Researcher: The surface this binder covers is a helical patch and a neighbouring pair of strands, with their connecting loop, on the arsenical resistance operon repressor from Actinomycetes.

The target sequence is: MSEDVTIATRQRRTKAPGDADCGTDPLCCVPLGDAGFTEADAERVANVLKAMGDPARVRVLALIRGALSGEVCVGELVEPLGLSQPTVSHHLRVMTEAGLLRRERRGSWAWYSINADRLAEIRTLLA

The starting minibinder is: SSKEDQLNAMWANALDELDAAGKDKGKRKKIKKDGKALIEKVKKENPEVGKDADEFMQMLDEA

Folding the sequences together gives this model.
Amino acid sequence: MSEDVTIATRQRRTKAPGDADCGTDPLCCVPLGDAGFTEADAERVANVLKAMGDPARVRVLALIRGALSGEVCVGELVEPLGLSQPTVSHHLRVMTEAGLLRRERRGSWAWYSINADRLAEIRTLLA
Amino acid sequence: SSKEDQLNAMWANALDELDAAGKDKGKRKKIKKDGKALIEKVKKENPEVGKDADEFMQMLDEA
Repeated sequence: MSEDVTIATRQRRTKAPGDADCGTDPLCCVPLGDAGFTEADAERVANVLKAMGDPARVRVLALIRGALSGEVCVGELVEPLGLSQPTVSHHLRVMTEAGLLRRERRGSWAWYSINADRLAEIRTLLA
Repeated sequence: SSKEDQLNAMWANALDELDAAGKDKGKRKKIKKDGKALIEKVKKENPEVGKDADEFMQMLDEA
């Protein structure tokens, strides 16, 4: 008997405006706290996700993860990606500015590795 | 090629300088101008990398 009402309320999370006693009403939503995840945290994570949202940049991540040293230079990415050096360099800059990659200059070449802390933040959010 | 590598090194140098300049508009403008002049010289002497040179110069303008 009451199971039919319970099943229906599982589907609806509406809150009547101004209701004071929502905690026991199955048709009422309770405001969520922020769970310690700030607006700045959201901006940082969103910037990383936007940098990942490109097929070439996903392939860059796969290539870096497959590298024995865990890092690559621009020259190592050109042939596997089938892109020009400027295009590869553009993708790497986008990913570095978003915090997804770390960049270290060594002589004439810049070397890129994955920023594991930023990936860990995303993994925690989506777990 | 070694000229494509040289162009990439010039781009990498310009990025380092822009990072060090931060938000200083005067320094950034000078860095971009100087970087484009260096890339333009390579383009002039090496027509085969002209497309790559043009792309790097556009990337400098947008940085």

Modeller: Every structure and outcome here is computed, and none is measured. Each variant is built on and compared with the reference, the best design so far. Residues numbered up to 63 in our discussion are the binder's; higher numbers are the target's.

Researcher: In binder helix 1, Glu4 grazes Gln85, while Asn8 touches Val74 and hydrogen-bonds to Ser89. Met59, in helix 3, lies against Pro86, Ser89 and His90. Does Glu4→His + Asn8→Leu + Met59→Gln gain affinity?

Modeller: No, predicted affinity falls sharply, and no reliable binding pose emerges. Losing Asn8's polar group or Met59's greasy surface might matter, but the effects cannot be separated.

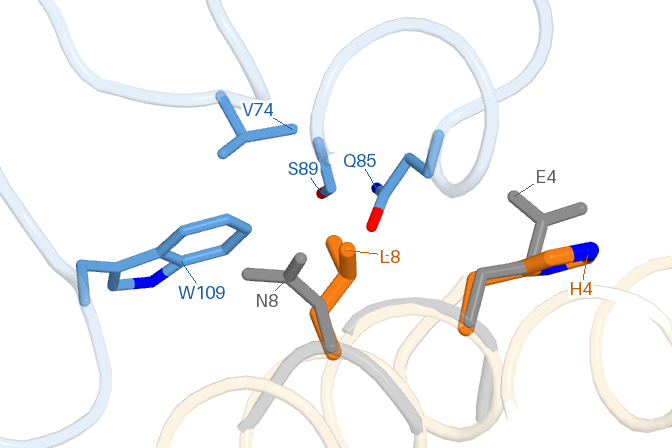
Asn8→Leu and Glu4→His, overlaid on the earlier pose near Val74, Gln85 and Ser89, with old side chains gray, new ones orange and target residues blue. Dashes in these pictures mark polar contacts in a single prediction; only those that persist from model to model count as bonds in the text.

Researcher: Asp5, in helix 1, hydrogen-bonds to Gln85 and rests against Trp109. Is the Asp5→Phe variant stronger or weaker than the reference?

Modeller: Much weaker in the prediction, with its placement uncertain. Phenylalanine cannot supply that hydrogen bond, and its ring may be too bulky.

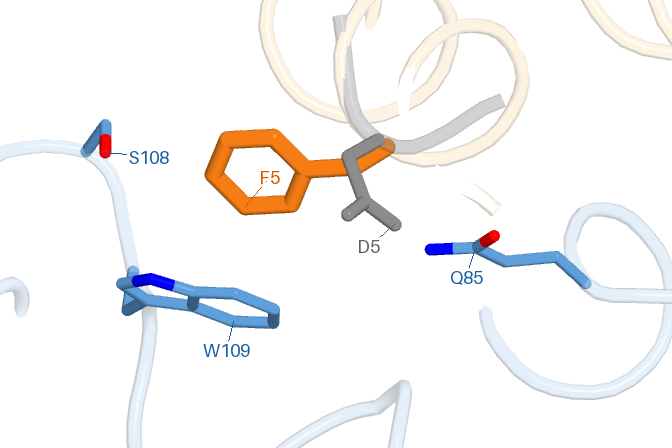
Asp5→Phe beside target Gln85, Ser108 and Trp109.

Researcher: Asp16, further along helix 1, forms salt bridges with Arg103 and Arg105. After Asp16→Glu, does the binder attach better?

Modeller: No, it is predicted to attach far less well, without a dependable pose. The charge is unchanged, so the arginine pair probably needs aspartate's shorter reach.

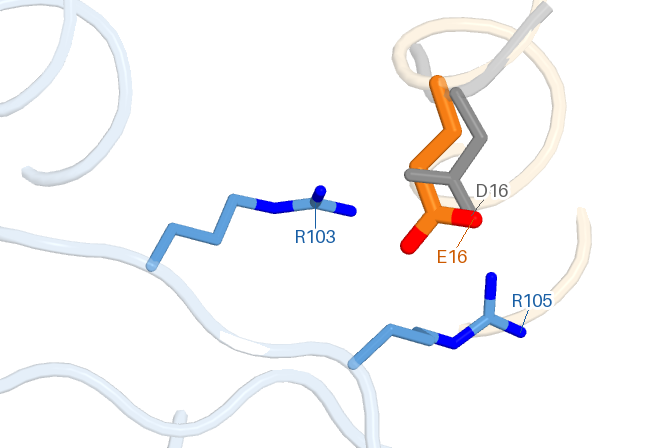
Asp16→Glu, overlaid on the earlier pose, with target Arg103 and Arg105.

Researcher: Ala9, in helix 1, only brushes Arg105 and Ser108. Is Ala9→Phe a gain-of-affinity substitution?

Modeller: No, it reduces predicted affinity and leaves the binder's position unclear. There may be too little room for a ring beside the target's loop.

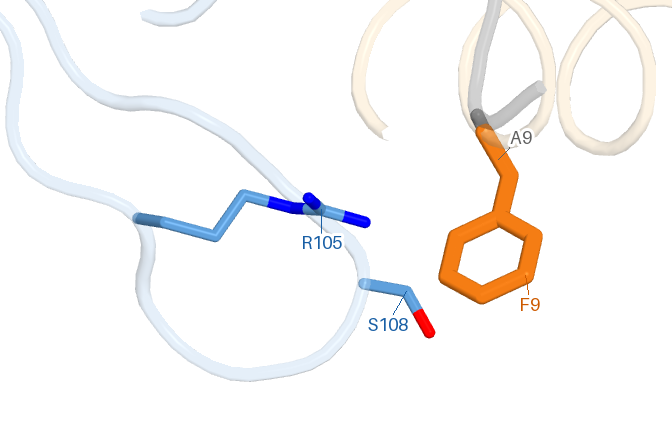
Ala9→Phe near target Arg105 and Ser108.

Researcher: Phe56, in helix 3, sits against Pro86. Which describes Phe56→Tyr: a stronger binder or a weaker one?

Modeller: A far stronger one, as modelled, and it becomes the reference. The ring stays on Pro86, while new hydrogen bonds join Ala12's backbone to Arg105 and Glu55 to Thr87. The hydroxyl may suit the polar surroundings and help seat the binder, though it shows no bond of its own here.

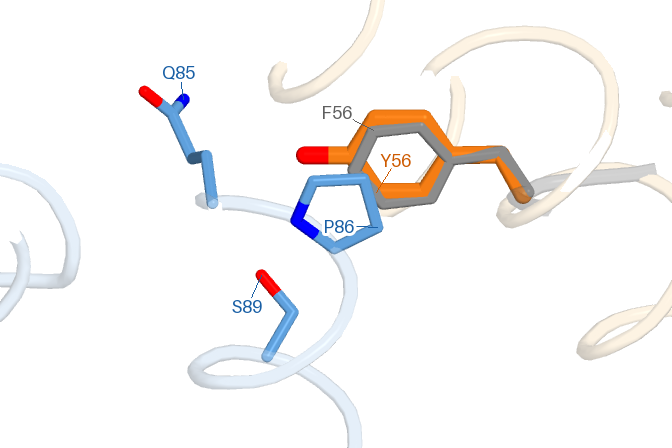
Phe56→Tyr with target Gln85, Pro86 and Ser89.

Researcher: In this reference, Asp5 simply leans on Trp109. Does Asp5→Glu make the binder attach better?

Modeller: No, predicted attachment is much poorer. Glutamate still meets Trp109, so the contacts do not explain the drop.

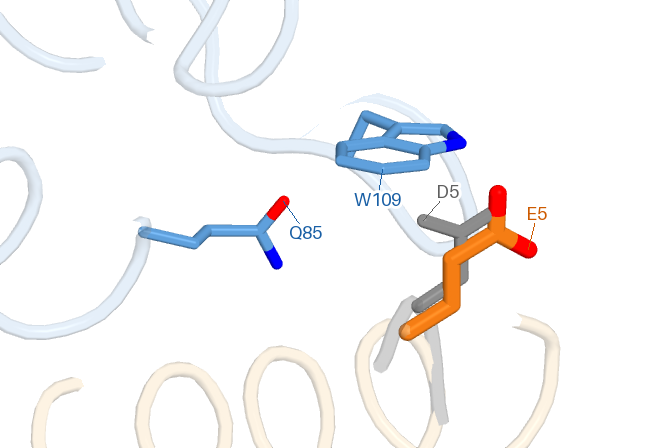
Asp5→Glu beside target Gln85 and Trp109.

Researcher: Ala12, in helix 1, touches Arg105, and its backbone hydrogen-bonds to Arg103 and Arg105. Does Ala12→Met improve affinity?

Modeller: No, computed affinity drops steeply. Methionine reaches Ala110, Asn8 meets Trp109 and Asp19 pairs with Arg103, but the backbone bond to Arg103 and Asn8's bond to Ser89 disappear. With these neighbours, the longer side chain may shift the helix unfavourably.

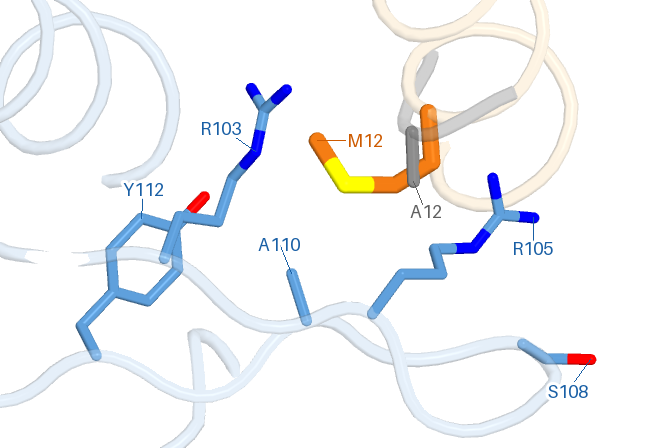
Ala12→Met among target Arg103, Arg105 and Ala110.

Researcher: Trp11, in helix 1, lies against Arg93. Is the Trp11→Ser variant stronger or weaker?

Modeller: Far weaker by prediction, with no trustworthy pose. An indole offers arginine a broad face that serine probably cannot replace.

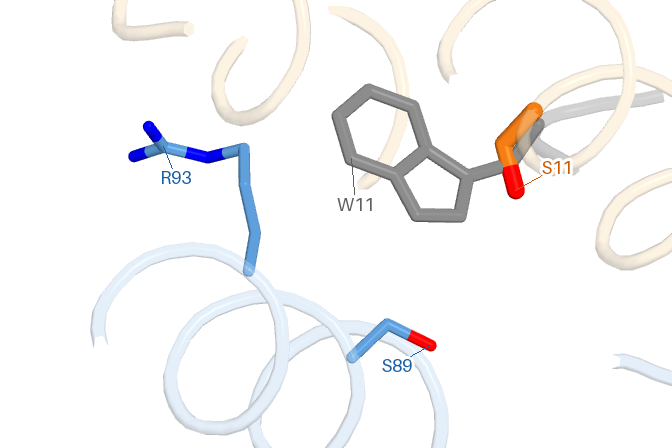
Trp11→Ser near target Ser89 and Arg93.

Researcher: Leu15, a helical turn along, contacts Arg93 and Arg103. After Leu15→Thr, is attachment better?

Modeller: No, it is modelled about as before, so the reference stays. Threonine just skims Arg103, and Asn8 picks up Trp109. Leucine's bulk seems dispensable.

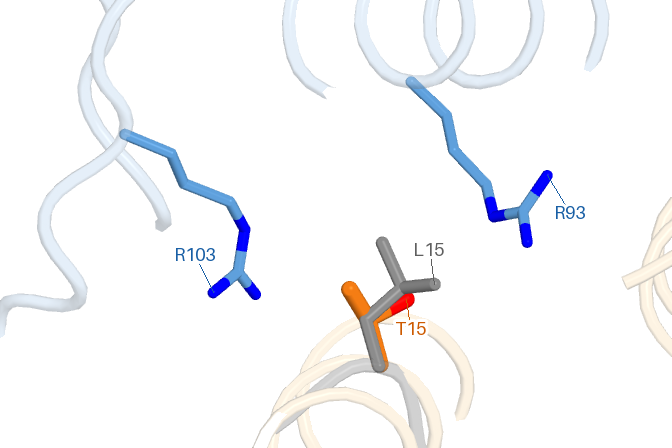
Leu15→Thr with target Arg93 and Arg103.

Researcher: So Asp5 meets Trp109, Ala12 meets Arg103 and Arg105, and Leu15 meets Arg93 and Arg103. Does Asp5→Glu + Ala12→Met + Leu15→Thr gain affinity?

Modeller: Yes, predicted affinity improves, and all three enter the reference. Glu5 hydrogen-bonds to Ser108 while touching Trp109, Met12 lies across Arg105, Trp109 and Ala110, and Thr15 meets Arg93. Asn8 trades Ser89 for Ser108's backbone and Trp109, Ala9 reaches Ser108, and Met59 leaves Ser89.

Singly, two of these substitutions are very damaging and one is neutral. Perhaps the smaller residue at 15 lets the helix settle so that both longer side chains fit against the loop.

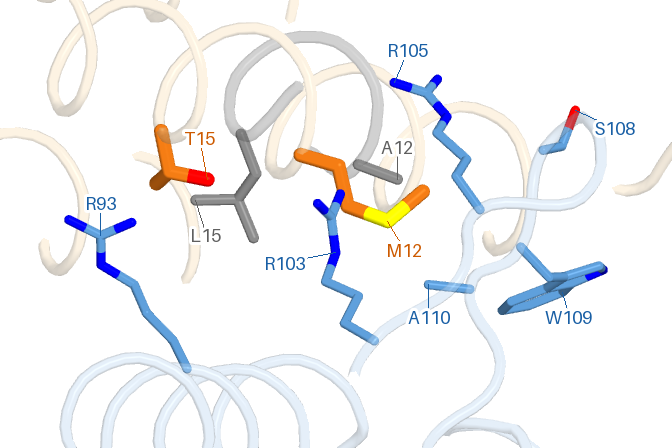
Ala12→Met and Leu15→Thr with target Arg93, Arg105, Trp109 and Ala110.

Researcher: Gly50, in helix 3, has no lasting target contact. Is the Gly50→Ala variant stronger or weaker?

Modeller: Neither; predicted binding is equivalent, and glycine stays. Alanine also makes no steady contact, and its usual advantage in helices brings no evident benefit.

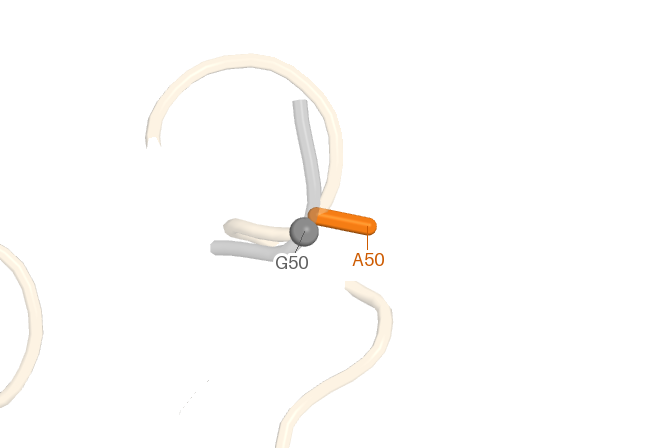
Gly50→Ala, with no target residue close enough to draw.

Researcher: Asn13, in helix 1, hydrogen-bonds to Arg105. Does the binder attach better with Asn13→Lys?

Modeller: No, it is expected to attach less well. Lysine hardly reaches Arg105, Met12 loses Trp109, and Asn8 switches from Ser108 back to Ser89. Replacing a hydrogen-bond acceptor with a positive charge probably suits the arginine poorly.

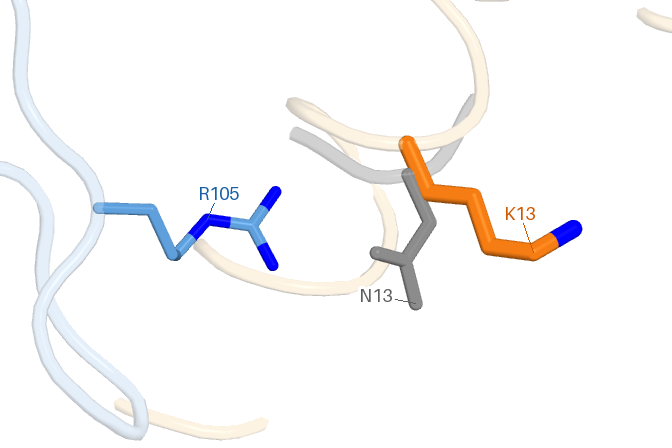
Asn13→Lys beside target Arg105.

Researcher: Is Asn13→Tyr, replacing that same partner of Arg105, a gain-of-affinity substitution?

Modeller: No, modelled affinity declines. Tyrosine finds no stable contact, Met12 loses Arg105 and Trp109, and Asn8 again returns to Ser89. Since a neutral replacement also suffers, the lost asparagine bond is a likelier explanation than charge alone.

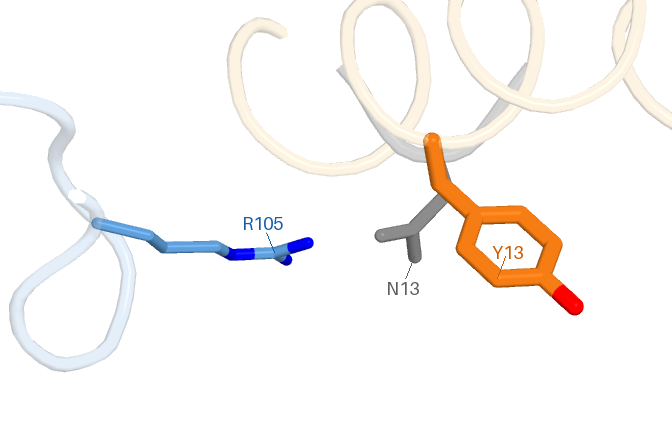
Asn13→Tyr beside target Arg105.

Researcher: Glu4's backbone bonds to Gln85, Asn8 bonds to Ser108's backbone and touches Trp109, and Asp52 in helix 3 meets Pro86. Is Glu4→Arg + Asn8→His + Asp52→Glu stronger or weaker?

Modeller: Weaker, as computed. His8 keeps both contacts and adds Val74, and Glu52 stays on Pro86, but Arg4 merely grazes Gln85. The lost bond, or added positive charge facing an arginine-rich target, could contribute, though no single substitution can be blamed.

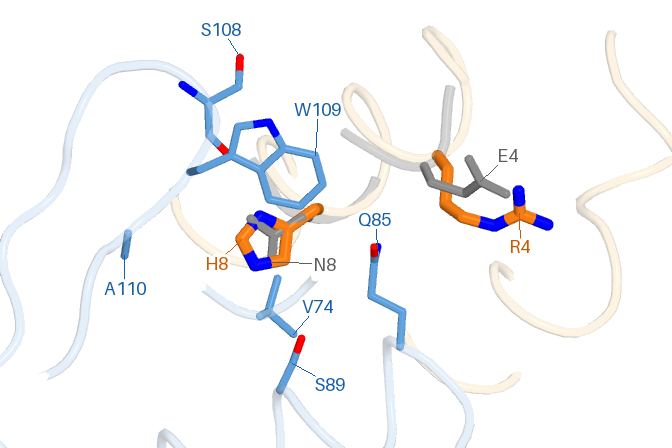
Asn8→His and Glu4→Arg with target Val74, Gln85, Ser108 and Trp109.

Researcher: Glu5 and Asn8 both engage Ser108 and Trp109. Glu55, in helix 3, touches Pro86 and hydrogen-bonds to Ser84 and Thr87. After Glu5→Tyr + Asn8→Tyr + Glu55→Arg, is attachment better?

Modeller: No, it is predicted to be far worse. Tyr5 preserves its position's contacts, but Tyr8 lies on Val74 and Trp109 without the Ser108 bond, and Arg55 retains only Pro86. Bonds from Glu4 to Gln85 and Tyr56 to Ser89 also vanish. Together, the substitutions seem to dismantle a polar network.

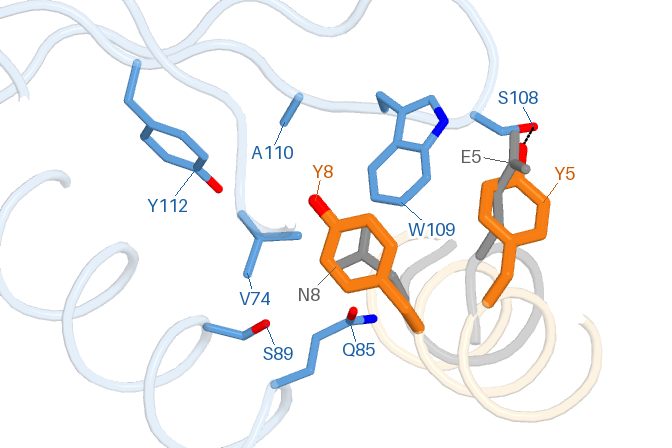
Asn8→Tyr and Glu5→Tyr near target Val74, Ser108 and Trp109.

Researcher: Thr15 rests on Arg93. Does Thr15→Tyr raise affinity?

Modeller: No, it greatly lowers predicted affinity. Tyrosine spans Arg93 and Arg103, Met12's backbone bonds to Arg105 and Met59 regains Ser89, but Glu4 loses its bond to Gln85 and Glu5 leaves Ser108. The ring may lever the start of helix 1 out of place.

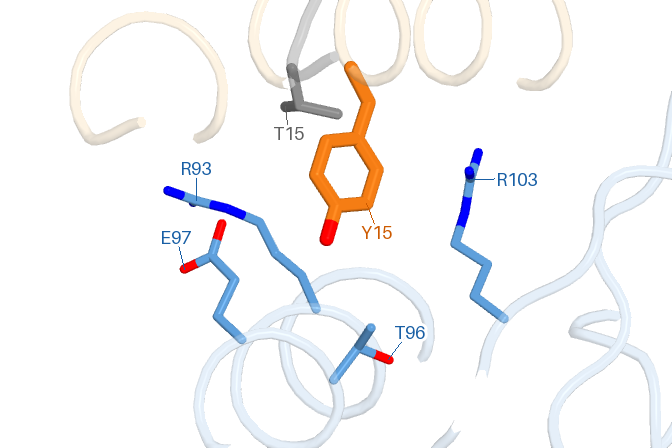
Thr15→Tyr among target Arg93, Glu97 and Arg103.

Researcher: Lys3, at the start of helix 1, has no persistent target contact. Is the Lys3→Pro variant stronger or weaker?

Modeller: Stronger in the prediction, and it becomes the reference. Proline makes no steady contact either. Tyr56 now rests against Ser89, while Ala9 eases off Ser108 and Trp11 off Arg93, which does not clearly explain the gain. Proline often suits a helix's first turn and may steady this one.

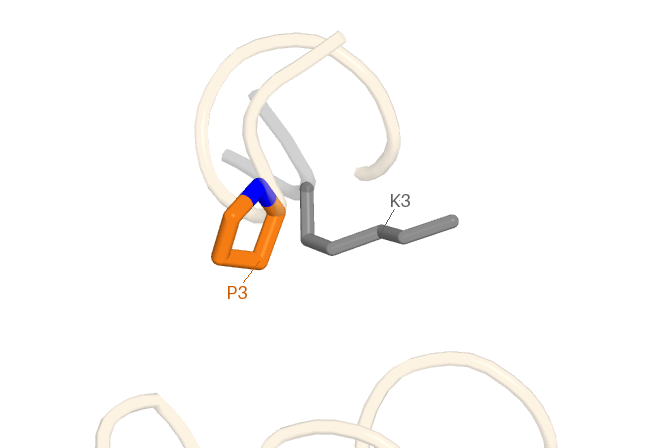
Lys3→Pro, with no target residue near enough to show.

Researcher: Trp11 now only brushes Ser89 and Arg93. Met12 contacts Arg105, Ser108, Trp109 and Ala110, and Met59 contacts Pro86 and His90. With Trp11→Ser + Met12→Gln + Met59→Leu, does the binder attach better?

Modeller: No, modelled attachment is much poorer. Ser11 has no steady partner, Gln12 bonds to Arg103 but keeps only Arg105 of methionine's contacts, and Leu59 retains Pro86 and His90. Thr15 and Asp19 lose Arg93, and Tyr56 loses its bond to Ser89. Trp11→Ser is harmful alone in an earlier reference, so it plausibly contributes, as may the reduced packing at 12.

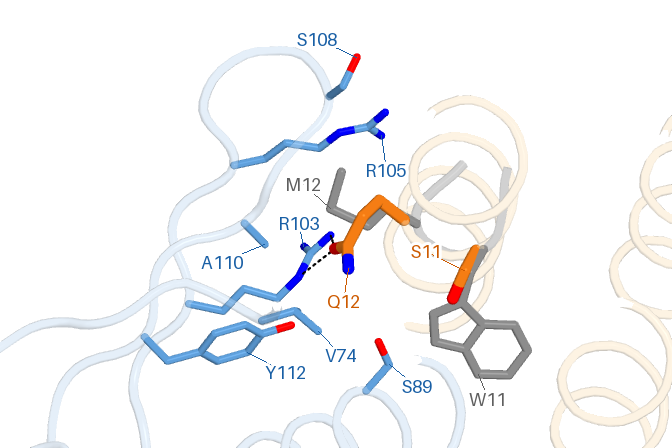
Met12→Gln and Trp11→Ser with target Ser89, Arg103, Arg105 and Ala110.

Researcher: Which design ranks highest overall?

Modeller: The one carrying Lys3→Pro + Asp5→Glu + Ala12→Met + Leu15→Thr + Phe56→Tyr. It is predicted to bind far better than the start, with a confidently modelled interface.

Its sequence is: SSPEEQLNAMWMNATDELDAAGKDKGKRKKIKKDGKALIEKVKKENPEVGKDADEYMQMLDEA

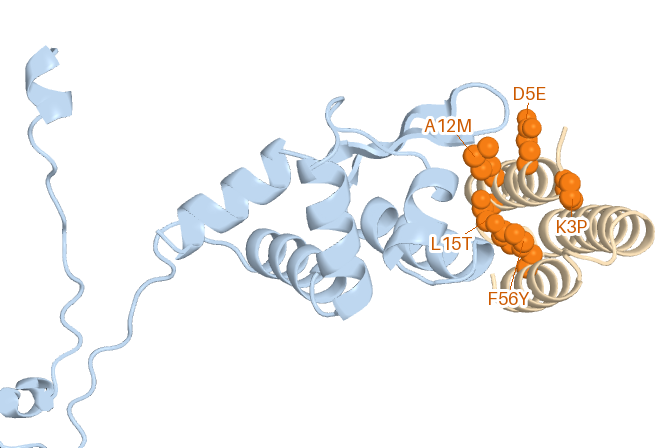
The final complex, with the target pale blue, the binder pale orange and side chains that differ from the start as orange spheres.

Researcher: What does this target want from a binder?

Modeller: Along binder helix 1, the predictions favour short polar partners for the target's arginines: Asp16 for Arg103 and Arg105, and Asn13 for Arg105. Asp19 also pairs with Arg93, though it sits near the like-charged Glu97. Glu5 and Asn8 hydrogen-bond to Ser108, while Met12 supplies flexible, hydrophobic packing beside Trp109 and Ala110. Glu5 and Met12 are favoured as a set with the small Thr15, and neither helps alone. Away from the interface, proline suits position 3.

In helix 3, Asp52, Glu55, Tyr56 and Met59 surround the target's Pro86. Glu55 bonds to Ser84 and Thr87, and position 56 favours tyrosine, which in the final model combines ring packing with bonds to Gln85 and Ser89.

The predictions disfavour aromatic rings at 5, 9, 13 and 15, lysine at 13, a longer acid at 16, and shrinking Trp11 to serine. Those preferences may depend on the neighbouring residues, so substitutions along one helix face are best judged together as well as singly.